User: The target is a bacterial nuclear transport factor 2 family protein: MMQSNKEIAVSFLKDVSSGNVFEAYEKYASIEFKHHNLYYKGDLISLRNGMYESQQNFPHKILEVKQIIAEGDTVMTHSHVKLKQDDLGFILAHIFKIKDGKIIELWDFGQVIIENSPNENGPF

The starting binder is a nanobody, numbered sequentially: QVQLQESGGGLVQAGGSLRLSCAASERTSVNDFMGWFRQAPGREREFLAQISWDGTRIYYAESVKDRTTISRDNAKNTVYLEMNNLNADDTGIYFCAAAEGPFALGRAAFDYWGQGTQVTVSS

A model of the two together, with the target as the first chain:
Amino acid sequence: MMQSNKEIAVSFLKDVSSGNVFEAYEKYASIEFKHHNLYYKGDLISLRNGMYESQQNFPHKILEVKQIIAEGDTVMTHSHVKLKQDDLGFILAHIFKIKDGKIIELWDFGQVIIENSPNENGPF
Amino acid sequence: QVQLQESGGGLVQAGGSLRLSCAASERTSVNDFMGWFRQAPGREREFLAQISWDGTRIYYAESVKDRTTISRDNAKNTVYLEMNNLNADDTGIYFCAAAEGPFALGRAAFDYWGQGTQVTVSS
């Protein structure tokens, strides 16, 4: 059964944020995967290991996808990430390029949610 | 360019407590994190705790959260680590670190490191 590109992106994010980091990359990442997270080398193994370290440091992480848009082979997700239950959290966006049911390229970027923001509309 | 200096290490009896300090040479941005890591002999540096500039975001490694407190005094540009109920597995070099970005989710995100202070737990 084929998953849509949106379903692949969401399933990948769910798995990496719930402790199944190696399984997520095995299932959804292409052998030619590359990424643009500026804290790591751009290869699959470096980011996978970084995500695994994050999961070990923050085993109760919660990721909720708030919006998702897809066009062609590109998917963008807009998520609320908390490192623990009572966390105010972070805004995190991911951009995926997906080919033949596998993620071939990933970007991420985000914003810390501040407590006394002048923006009455909030982060979402 | 921030420089970090740890102090407060030394020999501690098992069951005792440690209190470490990390003085930073200059203020980082309000969204930056400062944190503590440790390195046991033959092991990689492991995350212990981190705290945001304004003190509102505090995170602990699960393995130590019940006995560890991170705090900061921004007037002194200093971050502190307290850890209670020490045992032999707590022996190692304790490092202070600072991240210049809003997301410090692992050691790779920390741009600045102190030289470390040795903590040795004796039986």

Advisor: Every structure and outcome here reflects a prediction of the interface, not a laboratory measurement.

User: Does R107K make the binder less effective?

Advisor: No, it is predicted to be more effective, and becomes the parent sequence. Lysine keeps arginine's salt bridge and backbone hydrogen bond from CDR3 to target E53. Some packing elsewhere disappears, so the contacts don't explain the gain.

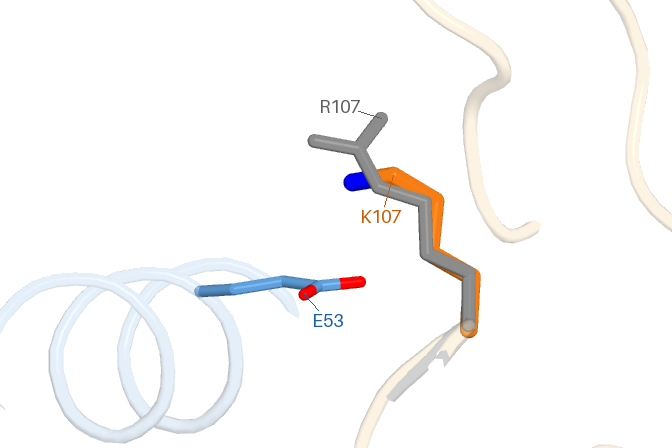
R107K beside target E53, with the old side chain gray, the new one orange and the target blue. The close-ups each come from a single predicted structure, whose polar contacts are dashed; the description keeps to bonds found in a majority of the models.

User: How does A109L change affinity?

Advisor: Predicted affinity falls sharply. This CDR3 alanine rests against target Y39, and with leucine the binder has no reliable placement. A branched, greasy side chain may fit poorly here.

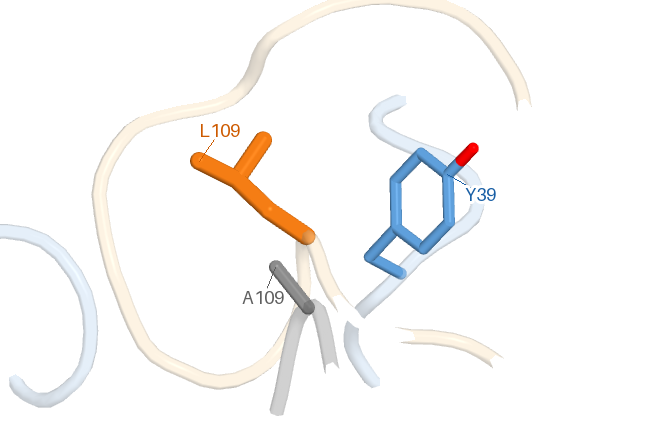
A109L beside target Y39.

User: Is binding preserved in the Y59S variant?

Advisor: No, predicted binding is greatly reduced, and the pose becomes uncertain. The CDR2 tyrosine lies against target F58, L83, K84 and D87 and hydrogen-bonds to D87. Serine is probably too short to span that patch.

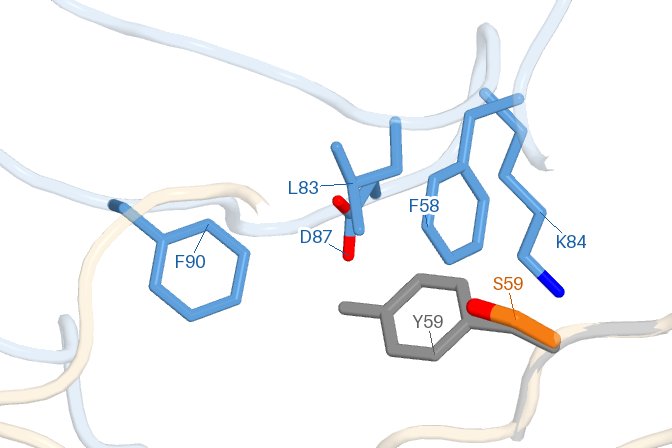
Y59S overlaid on the parent pose, with target F58, L83, K84, D87 and F90.

User: True or false: Q50P with R57K would cost some binding.

Advisor: True, much is predicted to be lost, with no convincing complex. In CDR2, Q50 grazes target F58, while R57 contacts target V112 and hydrogen-bonds to the backbone of G89 and I113. Proline may distort the strand, or lysine may miss those bonds.

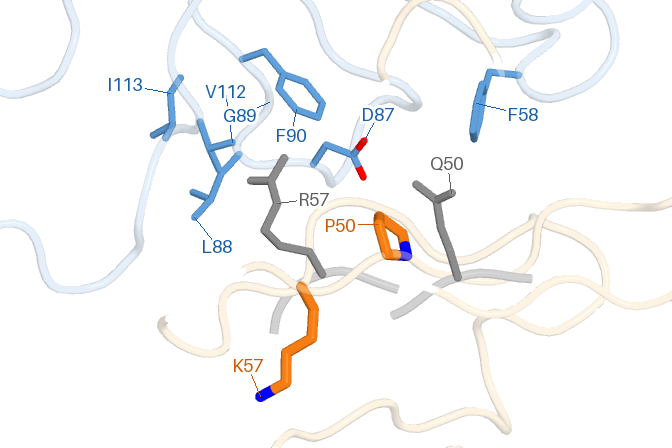
Q50P and R57K near target F58, G89, V112 and I113.

User: Do I58T and A109Q render the binder less effective?

Advisor: No, it is predicted to be far more effective, and both enter the parent sequence. In CDR2, T58 keeps the backbone hydrogen bond to target K84. Q109 still meets target Y39 and adds a hydrogen bond to Y40. Its amide plausibly suits these tyrosines better than leucine does, though neither substitution can be credited alone.

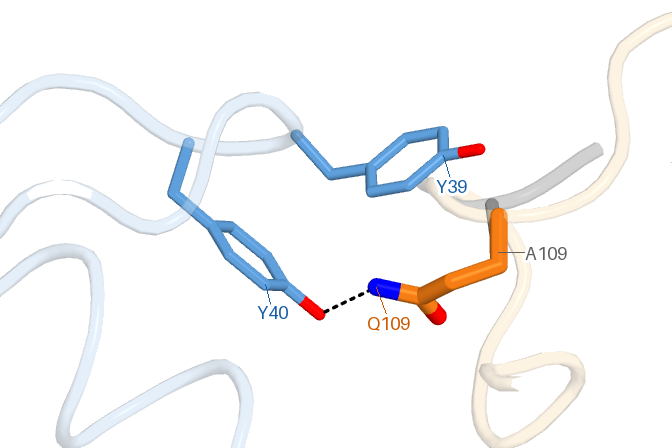
A109Q beside target Y39 and Y40.

User: Describe the change in affinity from T56R with L105R.

Advisor: Predicted affinity falls. In CDR2, R56 turns a faint contact with target E115 into a salt bridge. In CDR3, R105 keeps leucine's contacts with target N57, F58, L83 and F90, but brings positive charge onto a hydrophobic patch near target K61, which may outweigh the new bridge.

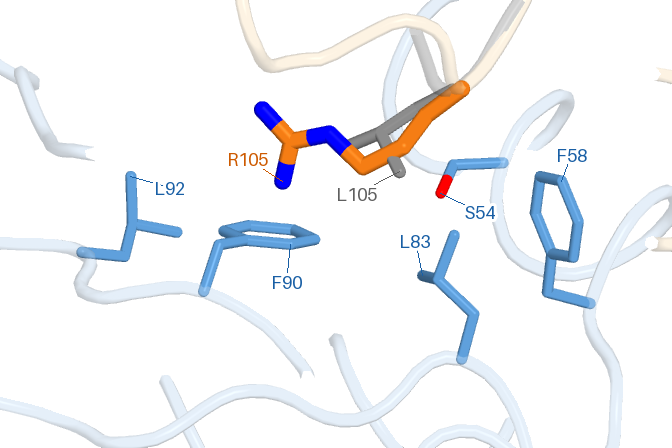
L105R near target F58, L83 and F90.

User: Does the Q50M variant preserve binding?

Advisor: No, modelled binding is much reduced. Glutamine only brushes target F58 and L83. Methionine presses against F58, but binder L105 loses target L83 and binder Q109 loses its bond to target Y40, suggesting that it unsettles CDR3.

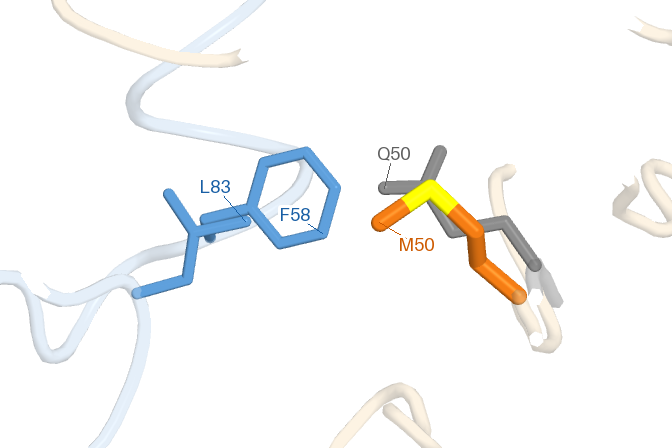
Q50M beside target F58 and L83.

User: True or false: Y59E with G106R would sacrifice binding.

Advisor: True, the predicted loss is large, and no dependable pose emerges. Glutamate removes the tyrosine ring and could repel target D87. Arginine may crowd the spot where CDR3's G106 skims target E53 and N57. Either could be responsible.

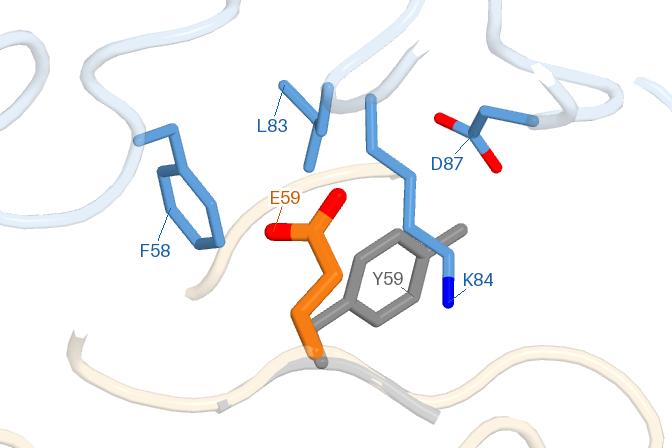
Y59E overlaid on the parent pose, with target F58, L83, K84 and D87.

User: Do L105M and K107D make the binder less effective?

Advisor: Yes, far less in the prediction, which cannot place it reliably. Methionine stays hydrophobic like leucine, whereas aspartate reverses the charge that pairs with target E53. That reversal is the likelier cause, though it isn't isolated.

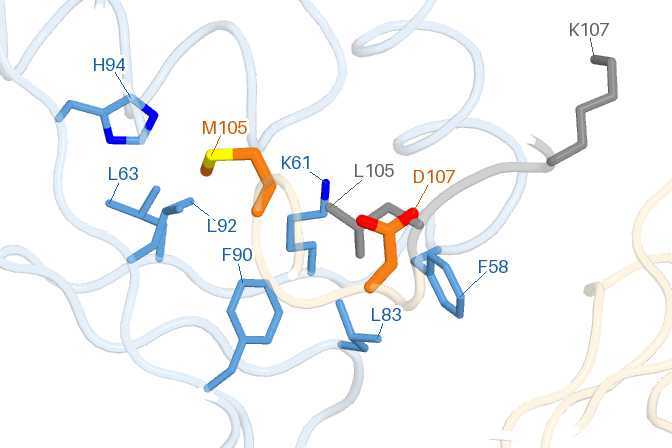
L105M and K107D overlaid on the parent pose, with target F58, K61, L83 and F90.

User: What happens to affinity with F33Y and F103H?

Advisor: Predicted affinity drops steeply, leaving the pose unresolved. F33 in CDR1 has no consistent target contact, while F103 in CDR3 nestles against target F90, L92, F109 and G110. Histidine may be too polar there, but F33Y could also contribute.

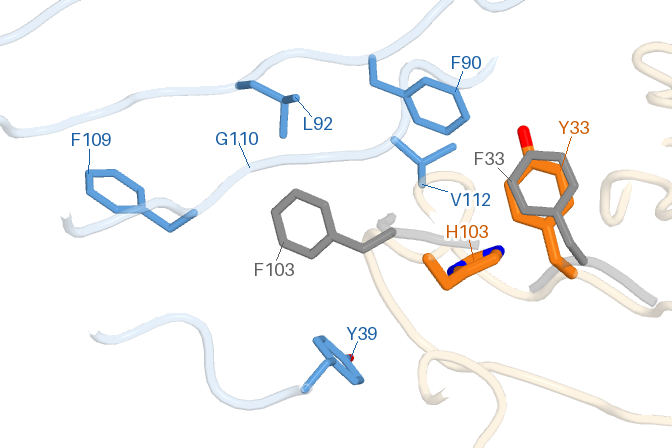
F33Y and F103H near target F90, L92, F109 and G110.

User: Is binding preserved with G106L?

Advisor: No, expected binding is greatly reduced, with no credible placement. Glycine lightly touches target E53 and N57. Leucine may be too bulky for that polar spot, or may reshape the loop.

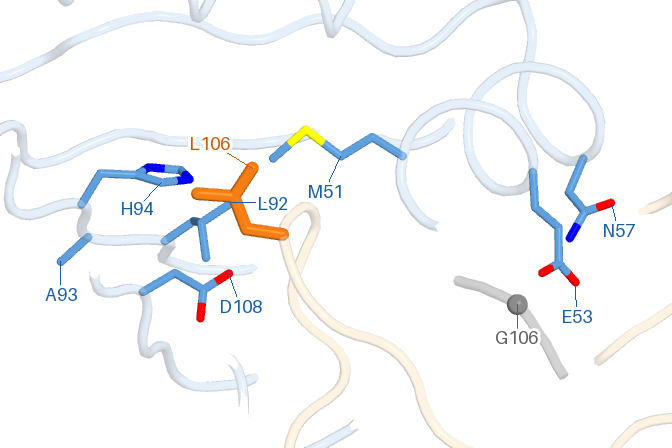
G106L overlaid on the parent pose, with target residues including E53 and N57.

User: True or false: R57N would cost some binding.

Advisor: True, predicted binding weakens. Both residues lean on target L88, and binder Q109 even gains packing against target Y40, so the contacts leave this loss unexplained.

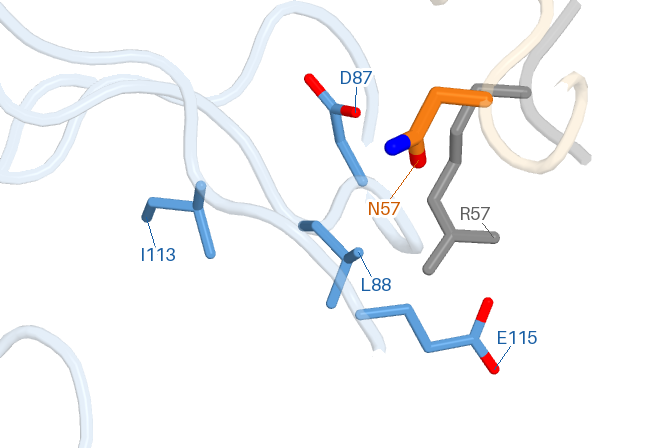
R57N near target D87, L88, I113 and E115.

User: Do F103Y and A104M leave the binder less effective?

Advisor: Yes, it is predicted to be less effective. Y103 keeps target L92 and F109 but loses F90 and G110. Where A104 grazes target F58, M104 makes a backbone hydrogen bond to target S54. Binder L105 trades target L83 for S54, and binder Q109 loses its bond to target Y40, so the added bulk may shift CDR3.

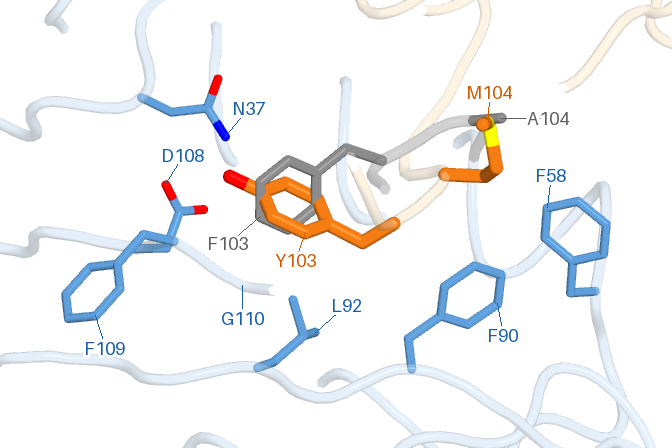
F103Y and A104M near target F58, F90, L92, F109 and G110.

User: Describe the effect of T58Q with L105N on affinity.

Advisor: Predicted affinity falls. The backbone hydrogen bonds to target K84 and N57 both survive, but N105 gives up leucine's packing against target F58, L83 and F90. Losing that hydrophobic contact is the likelier cause, although T58Q may matter too.

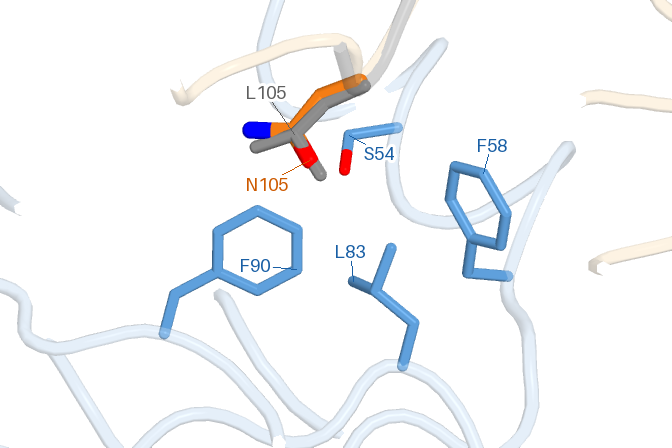
L105N near target S54, F58, L83 and F90.

User: Is binding preserved in the G106H variant?

Advisor: No, computed binding is much reduced. Unlike glycine, histidine hydrogen-bonds to target Y40 and E53 and packs against both and G50. However, binder L105, K107 and Q109 lose their hydrogen bonds to target N57, E53 and Y40, respectively. The ring seems to gain contacts at its neighbors' expense.

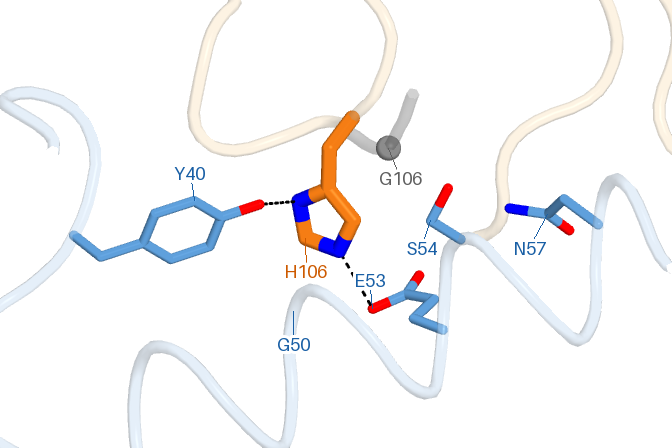
G106H near target Y40, G50, E53 and N57.

User: True or false: L105F with G106T would sacrifice binding.

Advisor: False, it gains predicted binding, and both join the parent sequence. F105 keeps the backbone bond to target N57 and sets a ring against F58, L83 and F90. T106 packs against target E53 and S54 and hydrogen-bonds to Y40, while binder Q109 loses its own bond there. An aromatic ring and a compact polar group plausibly suit these surfaces, but their separate contributions are unknown.

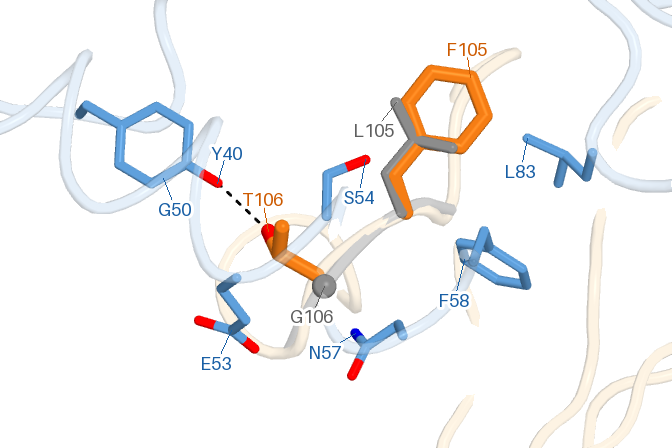
L105F and G106T near target Y40, E53, S54, N57, F58 and L83.

User: Does F105Y render the binder less effective?

Advisor: Yes, predicted binding declines. Tyrosine keeps the same contacts with target N57, F58, L83 and F90, so they don't explain it. Its hydroxyl may be poorly accommodated on the hydrophobic patch.

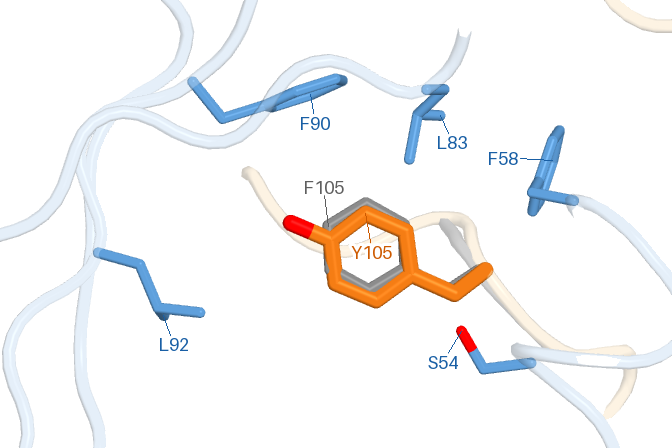
F105Y near target F58, L83 and F90.

User: Which design is best overall?

Advisor: The one carrying I58T, L105F, G106T, R107K and A109Q is predicted to bind far better than the start, with a confidently modelled interface: QVQLQESGGGLVQAGGSLRLSCAASERTSVNDFMGWFRQAPGREREFLAQISWDGTRTYYAESVKDRTTISRDNAKNTVYLEMNNLNADDTGIYFCAAAEGPFAFTKAQFDYWGQGTQVTVSS

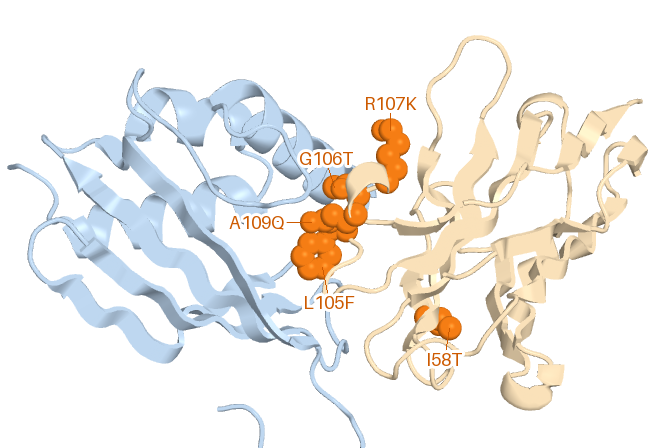
The final complex, with the target pale blue, the binder pale orange and the substituted side chains as orange spheres.

User: What does this target want from a binder?

Advisor: The predictions favor aromatic side chains on its hydrophobic surface: binder Y59 against target F58 and L83 with a hydrogen bond to D87, binder F103 against target L92 and F109, and binder F105 against target F58, L83 and F90. Around these they favor polar partners, with K107 pairing with target E53, a compact T106 bonding to target Y40, and Q109 beside target Y39. In CDR2 they favor keeping Q50, R57 for bonds to the backbone of target G89 and I113, and the backbone bond from T58 to target K84.

They disfavor bulky residues at binder position 106, leucine at 109, serine at 59 and tyrosine at 105. Less certainly, because the substitutions come in pairs, they disfavor other polar or charged residues at 105, replacing F103, and acidic residues facing target E53 or D87.